# Replacements in a minibinder against a GreA/GreB domain protein

The target was the transcription elongation factor GreA/GreB C-terminal domain-containing protein from Pararcticibacter amylolyticus.

Target sequence: MVRETRLILTETDFRLLTEFLMEDLHMPVYNRKKLQWKLKTARIVDKEWLPLNVVTTNSNVLVLNTTKNQTFTVHIVSPEDYDGSSHQILVSDPLAVALLGYSRGEDVECELPSGINRLKVLSVCQLSTGEVLV

Starting binder: QIKKLERLLAFLLYLARQHAKQVAYDKRENGDASESEKQLANYVRIAARVFAELRRARRRRRRRRRRRR

Here is the predicted structure of the unmutated complex.
């Protein structure tokens, strides 16, 4: 039984991922096909309508690699915000490309140098500040 | 900048064309294309936005060339 999963992207993330698809000549075929599917099928929304549990640029994501049984945290950032902190990955990183648009609880497959890895999104913390604080 | 916008527009138009085919299929096979029509509308809306951005960038390039003279 196949359960319907609808990926959700902000317009900004959609544009970035499209750029990567067009410009990364060395993307593994597996990852390229997954990205093409993501861009063809995702619902594209303005950021204000993005569900809070969706992985997006500028979020902290807790990930379980079920292939290796390892848990880790990544902070997905745009190049403008990258400062080299140990948990930061650029949105262009294959791991970030694979995770964008998935929600907490969902499974993602991605080709990494070690081979195909299965990942589970355990939690997402979107960095949404600057709205009315008073 | 102009070249990136042109590539993005071409890709969005390609996706819109694919979804238009899906709309026709859904109407024929399922009698209901409401979901695929929403997807088509989203890609068309974003394509229109990108087209407007491209027009503005092309006008700026043209004005810059006139001022150099």
């Amino acid at each position: 039984m196949v359960r319907e999963t609808r990926l959700i992207l902000t317009e900004t993330d959609f544009r970035l991922l499209t750029e990567f698809l067009m410009e990364d000549l060395h993307m593994p075929v597996y990852n390229r096909k997954k990205l093409q599917w993501k861009l063809k099928t995702a619902r594209i929304v303005d950021k204000e309508w993005l569900p809070l549990n969706v992985v997006t640029t500028n979020s902290n994501v807790l990930v379980l690699n079920t292939t290796k049984n390892q848990t880790f945290t990544v902070h997905i950032v745009s190049p403008e915000d990258y400062d080299g902190s140990s948990h930061q990955i650029l949105v262009s990183d294959p791991l970030a490309v694979a995770l964008l648009g998935y929600s907490r609880g969902e499974d993602v497959e991605c080709e990494l140098p070690s081979g195909i890895n299965r990942l589970k999104v355990l939690s997402v913390c979107q960095l949404s500040t600057g709205e009315v604080l008073v | 900048q102009i070249k990136k916008l042109e590539r993005l527009l071409a890709f969005l138009l390609y996706l819109a064309r694919q979804h238009a085919k899906q709309v026709a299929y859904d109407k024929r096979e399922n009698g209901d294309a409401s979901e695929s029509e929403k997807q088509l509308a989203n890609y068309v809306r974003i394509a229109a936005r990108v087209f407007a951005e491209l027009r503005r960038a092309r006008r700026r390039r043209r004005r810059r060339r006139r001022r150099r003279r």

All structures and binding outcomes described here were predicted by computation rather than measured.

## Contacts along the two binder helices

The first variant, Leu15Phe/Gln39Leu, was predicted to bind more weakly than the starting binder, which served as the baseline. Leu15, on binder helix 1, had rested against target Phe14 and Lys40, while Gln39, on helix 2, had hydrogen-bonded to the backbone of target Thr41 and Ala42. The variant could not be placed reliably on the target. Either the bulkier ring or the loss of the amide could have been responsible.

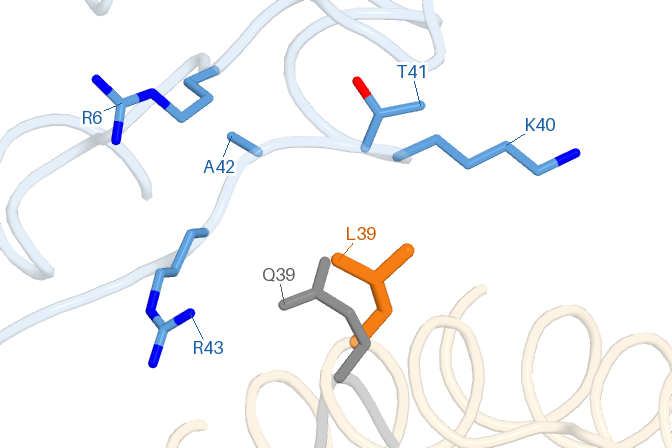
Gln39Leu is shown near target Thr41 and Ala42, with the old side chain gray, the new one orange and target residues blue. These views use one predicted model apiece and draw its polar contacts as dashes; only those that persist from model to model count as bonds in the text.

Phe11Ile/Arg49Lys was also a predicted loss. Binder Phe11 had covered a largely hydrophobic patch formed by target Phe14, Thr18, Leu21, Met22 and Leu39, and binder Arg49 had made a salt bridge with target Glu11. Isoleucine offers less surface, and lysine keeps the charge with different hydrogen-bonding geometry, but no dependable structure emerged to show which mattered.

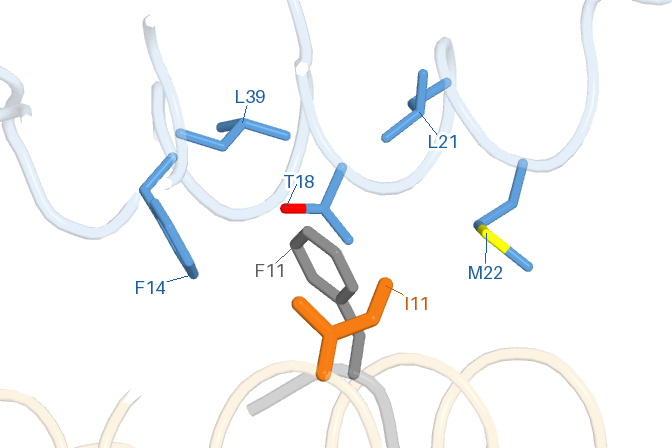
Phe11Ile is shown with target Phe14, Thr18, Leu21, Met22 and Leu39.

Glu53Asp, alone on helix 2, was predicted to weaken binding. The glutamate had paired with target Arg15. Aspartate is one methylene shorter and may have reached less comfortably in this design, although the variant's binding mode was too uncertain to tell.

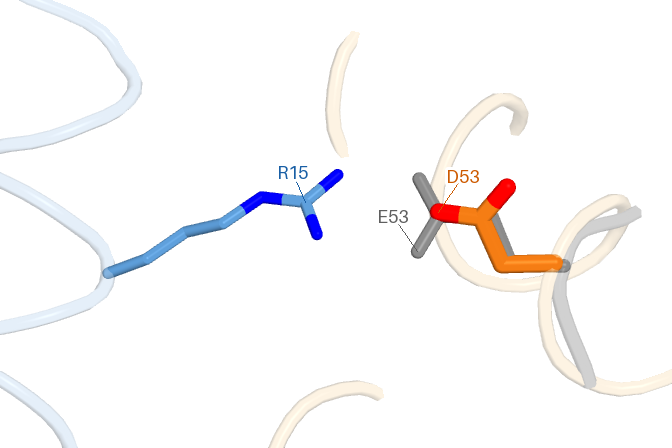
Glu53Asp is shown beside target Arg15, with the variant overlaid on the baseline's pose.

With Leu15Phe/Arg45Asn, predicted binding was much weaker. Arg45, on binder helix 2, had only grazed target Glu11, Ile44 and Asp46, and the new contacts could not be established. Both variants carrying Phe15 had now lost ground, suggesting crowding near target Phe14 and Lys40, though neither isolated that replacement.

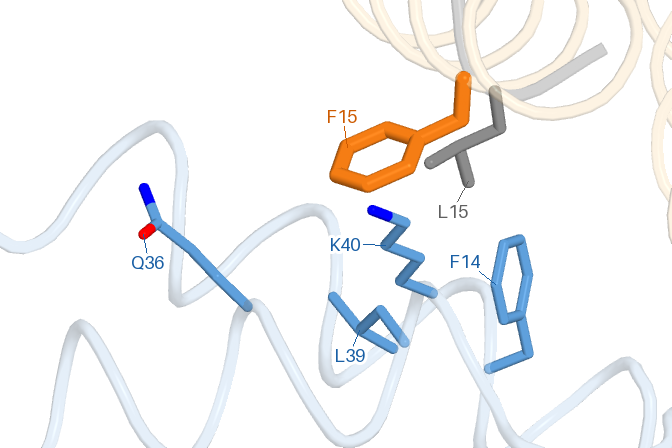
Leu15Phe is shown among target Phe14, Gln36, Leu39 and Lys40.

The Tyr43Lys/Arg49Glu variant was expected to be a weaker binder. Tyr43, on binder helix 2, had lain against target Phe14 and Ile44 and hydrogen-bonded to the backbone of target Leu39 and Lys40. The modelled complex was unreliable, but both replacements looked chemically awkward: one put a charge on a hydrophobic surface, and the other set an acid opposite target Glu11.

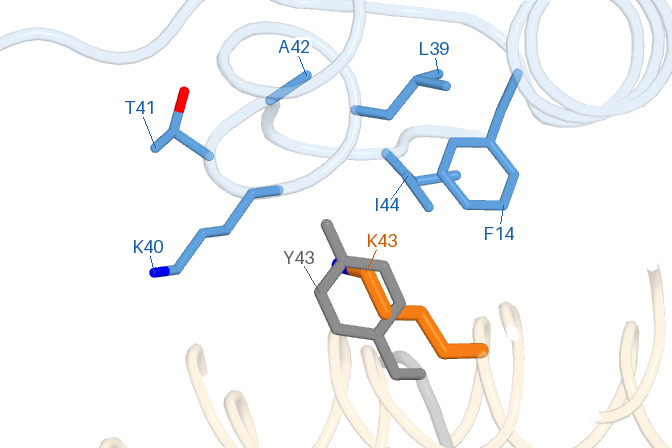
Tyr43Lys is shown with target Phe14, Leu39, Lys40 and Ile44.

Gln39Leu/Tyr43Met left predicted binding about the same, and the baseline was kept. Both positions lost their hydrogen bonds to the target backbone, but binder Met43 still leaned on target Ile44. Binder His19 gained packing against target Lys40, while binder Lys4 lost its packing against target Glu19. Nonpolar contact may have made up for the missing hydrogen bonds.

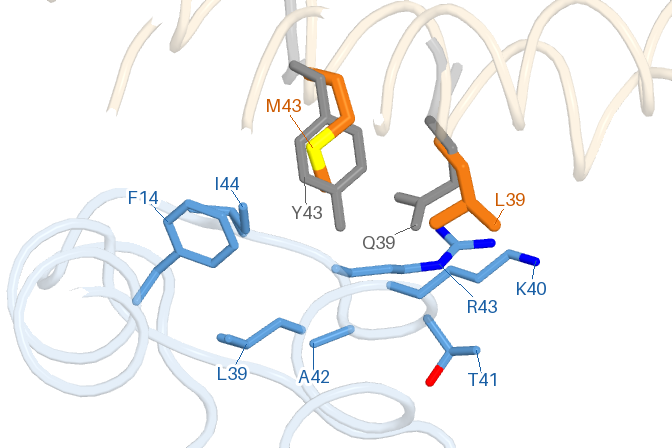
Gln39Leu/Tyr43Met is shown with target Phe14 and the stretch from Leu39 to Ile44.

Shortening a helix 1 amide through Gln18Asn gave a predicted loss. Binder Gln18 had only brushed target Lys40, and the variant had no trustworthy placement, so the contacts did not explain this result.

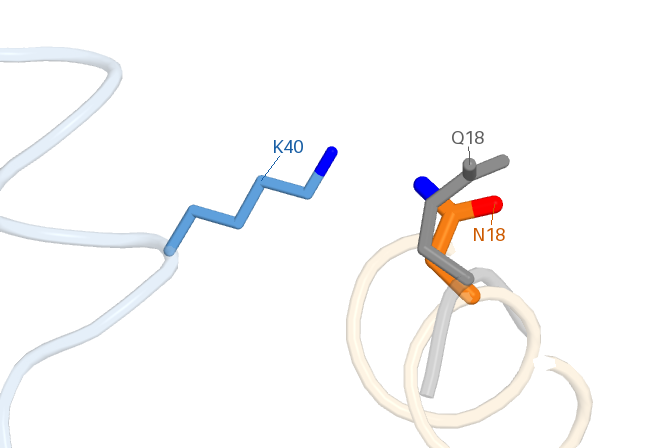
Gln18Asn is shown next to target Lys40.

## The target's Arg6 and Arg43 region and the surface around Phe14

Lys38Glu/Gln39Arg was predicted to strengthen binding greatly and became the baseline. Binder Lys38 had made no lasting contact, whereas Glu38 formed salt bridges with target Arg6 and Arg43, taking them over from binder Glu35. The new Arg39 kept a hydrogen bond to the backbone of target Thr41 and lay against target Arg6 despite their like charges. Binder Asn42 and Tyr43 also gained packing on target Ile44 and Lys40, respectively. The acid may have made this cluster of arginines tolerable, but the gain belonged to the pair.

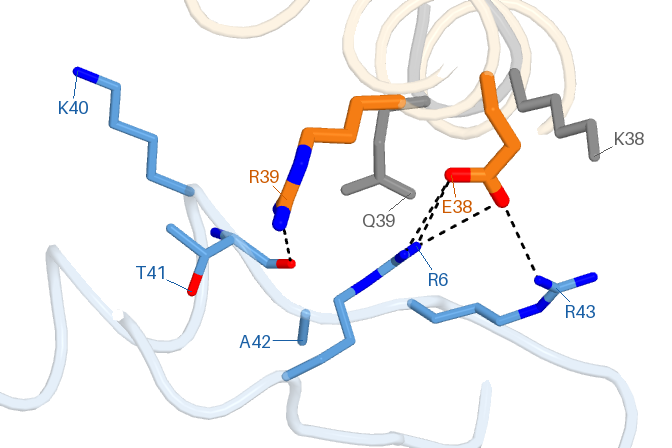
Lys38Glu/Gln39Arg is shown with target Arg6, Thr41 and Arg43.

A large predicted loss followed from Leu12Phe. This helix 1 leucine had touched target Phe14, and with phenylalanine in its place the binder found no convincing position. The rigid ring was probably too large for the space.

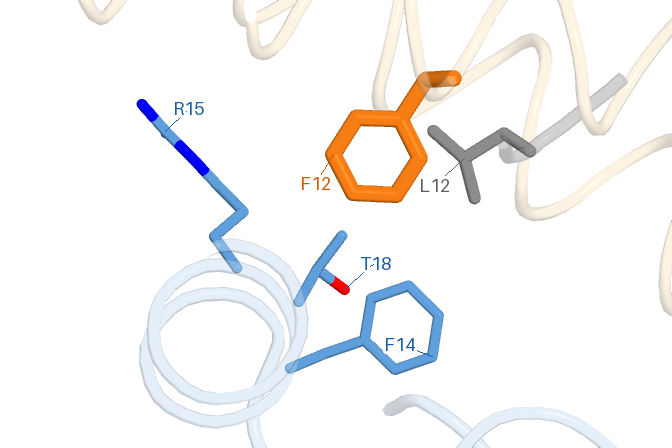
Leu12Phe is shown near target Phe14, Arg15 and Thr18.

Leu12Val, at the same site, was expected to give a stronger binder and was carried forward. Valine kept the contact with target Phe14, while binder Phe11 gave up its own contact with that ring. A smaller hydrophobic side chain may have let the helix settle more easily.

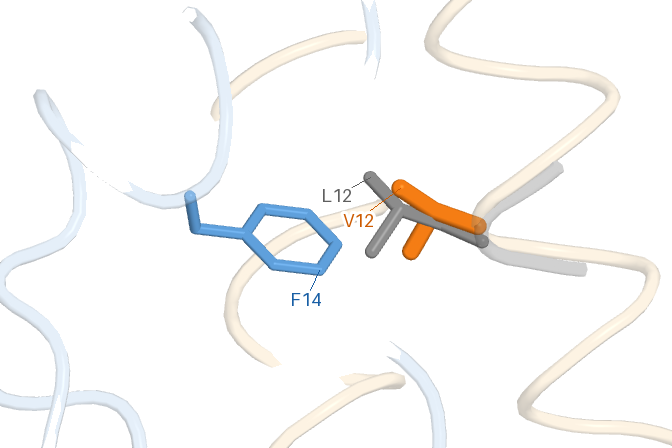
Leu12Val is shown against target Phe14.

Predicted binding was much weaker after the reversion Arg39Gln. Glutamine hydrogen-bonded to the backbone of target Thr41 and Ala42 again, and binder Glu35 regained its bridge to target Arg6. However, the arginine's packing on target Arg6 disappeared, as did the packing of binder Asn42 and the hydrogen bond of binder Arg45 at target Ile44. Arg39 therefore mattered even with Glu38 present, perhaps by holding helix 2 against the target strand.

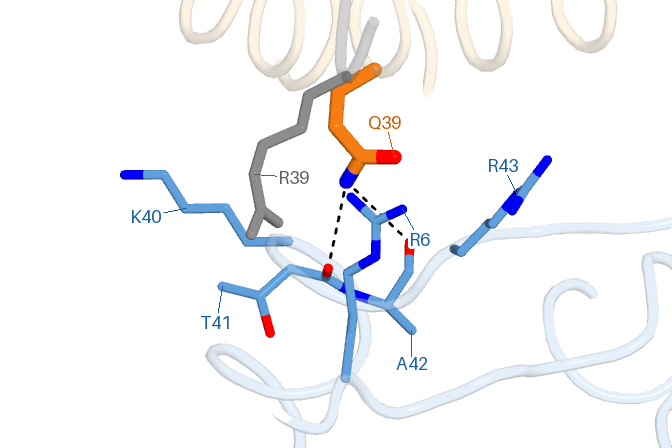
Arg39Gln is shown with target Arg6, Thr41 and Ala42.

## The target strand at Ile44 and its neighbouring helices

Lys21Arg/Asn42Ala was predicted to weaken binding. Binder position 21, on helix 1, had no persistent contact with either side chain. Binder Ala42 only skimmed target Ile44, where asparagine had packed, and binder Arg45 lost its hydrogen bond to that residue's backbone. Although binder Ile46 gained contact with target Phe14, the looser hold on the strand seemed the likelier cause of the result.

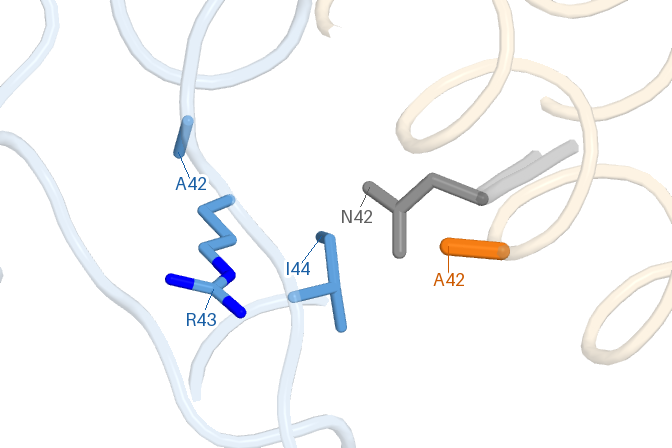
Asn42Ala is shown beside target Ala42, Arg43 and Ile44.

Leu15Ile/Glu53Asp brought a predicted gain, and both replacements entered the baseline. Binder Ile15 stayed on target Lys40 but left target Phe14, which binder Ile46 now reached. Asp53 kept the salt bridge to target Arg15 without sitting close to the like-charged target Glu11, as the glutamate had. Binder Asn42 and Tyr43 added hydrogen bonds to the backbone of target Ile44 and Thr41, respectively. Since Glu53Asp alone had been unfavorable earlier, its effect apparently depended on Ile15 or on the intervening replacements.

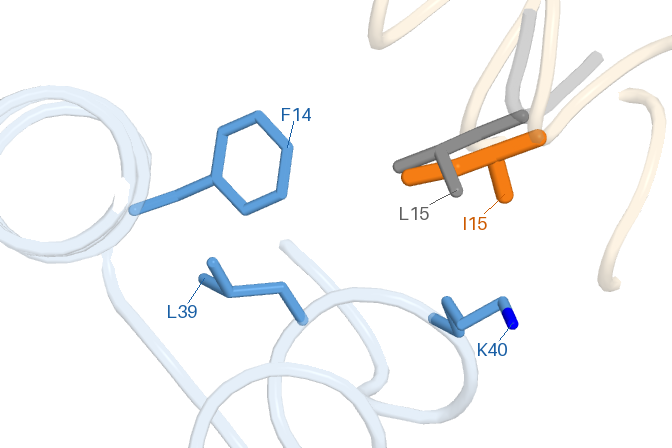
Leu15Ile is shown with target Phe14, Leu39 and Lys40.

The Asn42Ala/Arg49Ser variant was expected to be a much weaker binder. Alanine lost the hydrogen bond and most of the packing at target Ile44. Serine exchanged salt bridges with target Glu11 and Asp46 for hydrogen bonds to target Glu11 and Arg15. Binder Glu38 and Arg39 also lost contact with target Arg6, suggesting that the disturbance spread along helix 2.

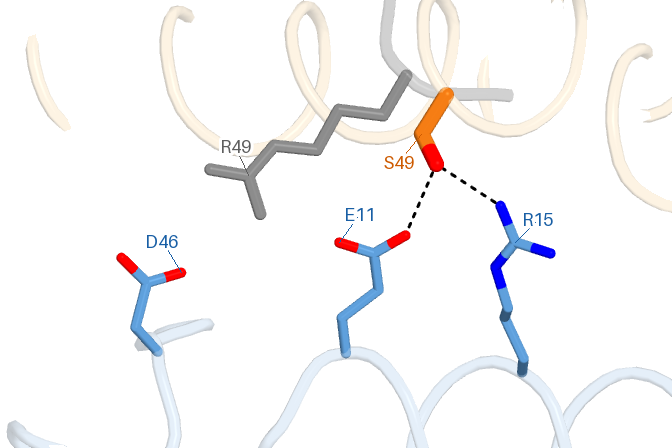
Arg49Ser is shown with target Glu11, Arg15 and Asp46.

Val12Phe/Asn30Val produced a large predicted loss. Binder Val12 had sat against target Phe14, whereas Asn30, further along helix 1, had no stable contact. No reliable complex was obtained, but the earlier Leu12Phe result pointed to the ring as the probable cause.

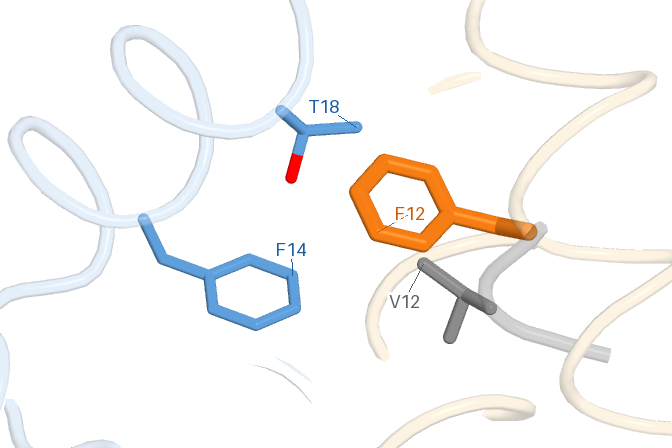
Val12Phe is shown near target Phe14 and Thr18.

For Val44Glu/Arg49Ser, predicted binding was weaker. Binder position 44 made no consistent contact before or after, and Ser49 again offered hydrogen bonds in place of the bridges to target Glu11 and Asp46. A short neutral side chain seemed a poor match for those acids. The loss was smaller than with Asn42Ala/Arg49Ser, consistent with a separate contribution from binder Asn42.

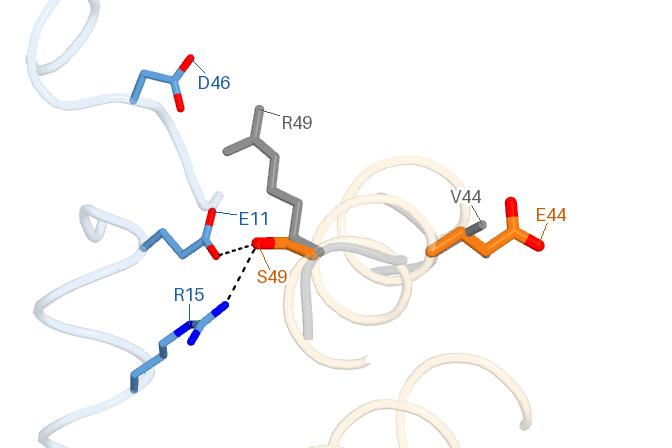
Val44Glu/Arg49Ser is shown with target Glu11, Arg15 and Asp46.

## The target's hydrophobic helical face

Phe11Thr/Ser34Arg was predicted to weaken binding sharply. Binder Phe11 had spanned target Thr18, Leu21, Met22 and Leu39, while Ser34, on binder helix 2, had no regular partner. The variant's placement was uncertain, but small, polar threonine probably could not cover that patch. An effect of the added arginine could not be excluded.

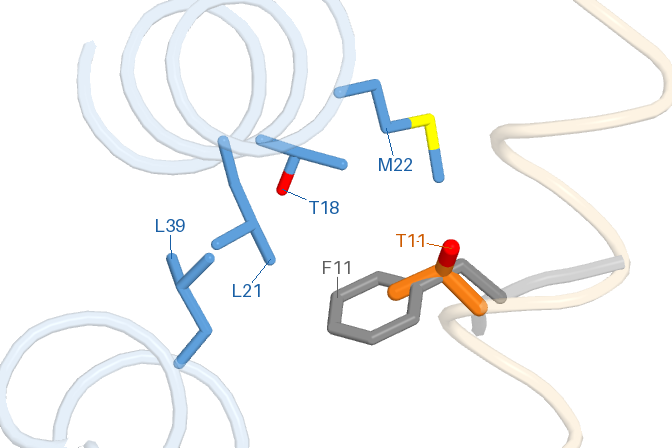
Phe11Thr is shown with target Thr18, Leu21, Met22 and Leu39, with the variant overlaid on the baseline's pose.

Val12Phe by itself gave a large predicted loss. Valine had fitted against target Phe14, and the variant again yielded no credible bound structure. Phenylalanine at binder position 12 was thus enough to do the damage without Asn30Val, most likely through crowding.

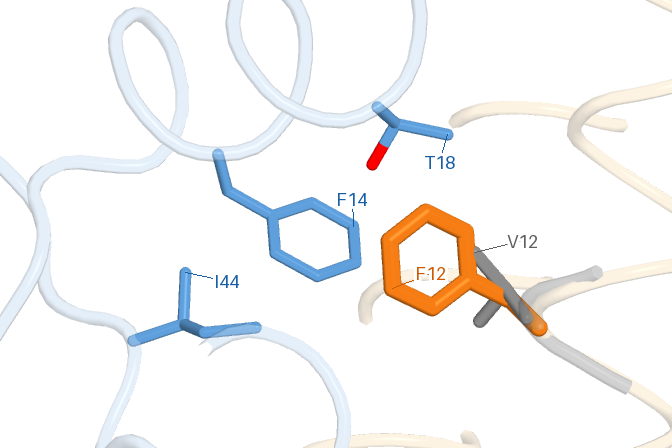
Val12Phe is shown with target Phe14, Thr18 and Ile44, with the variant overlaid on the baseline's pose.

## The interface as a whole

The best design carried Leu12Val/Leu15Ile/Lys38Glu/Gln39Arg/Glu53Asp and was expected to be a much stronger binder than the start, with a confidently modelled interface.

Final binder: QIKKLERLLAFVLYIARQHAKQVAYDKRENGDASESEERLANYVRIAARVFADLRRARRRRRRRRRRRR

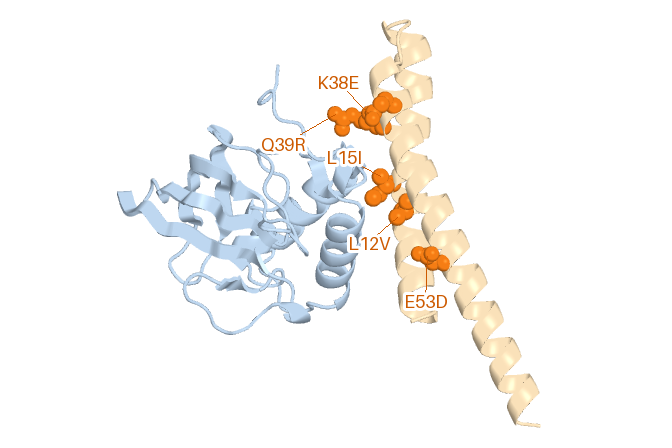
The final complex is shown with the target pale blue, the binder pale orange and side chains that differ from the start as orange spheres.

On binder helix 1, the predictions favored hydrophobic side chains sized to their sites: a broad Phe11 over target Thr18, Leu21, Met22 and Leu39, a small Val12 against target Phe14, and an aliphatic Ile15 beside target Lys40.

On helix 2, they favored complementary charges, with Glu38 facing target Arg6 and Arg43, Arg49 facing target Glu11 and Asp46, and an acid at 53 facing target Arg15, its best length depending on context. Binder Arg39 was preferred to glutamine despite the positive charge nearby. Together with binder Asn42, Tyr43 and Arg45, it hydrogen-bonded to the target backbone between Leu39 and Ile44, although methionine at 43 was tolerated alongside Gln39Leu.

The clearest thing to avoid was phenylalanine at binder position 12. The predictions also disfavored shortening Gln18 and, on evidence from paired replacements only, putting a ring at 15, placing lysine at 43, shrinking Phe11 or Asn42, or giving up Arg49.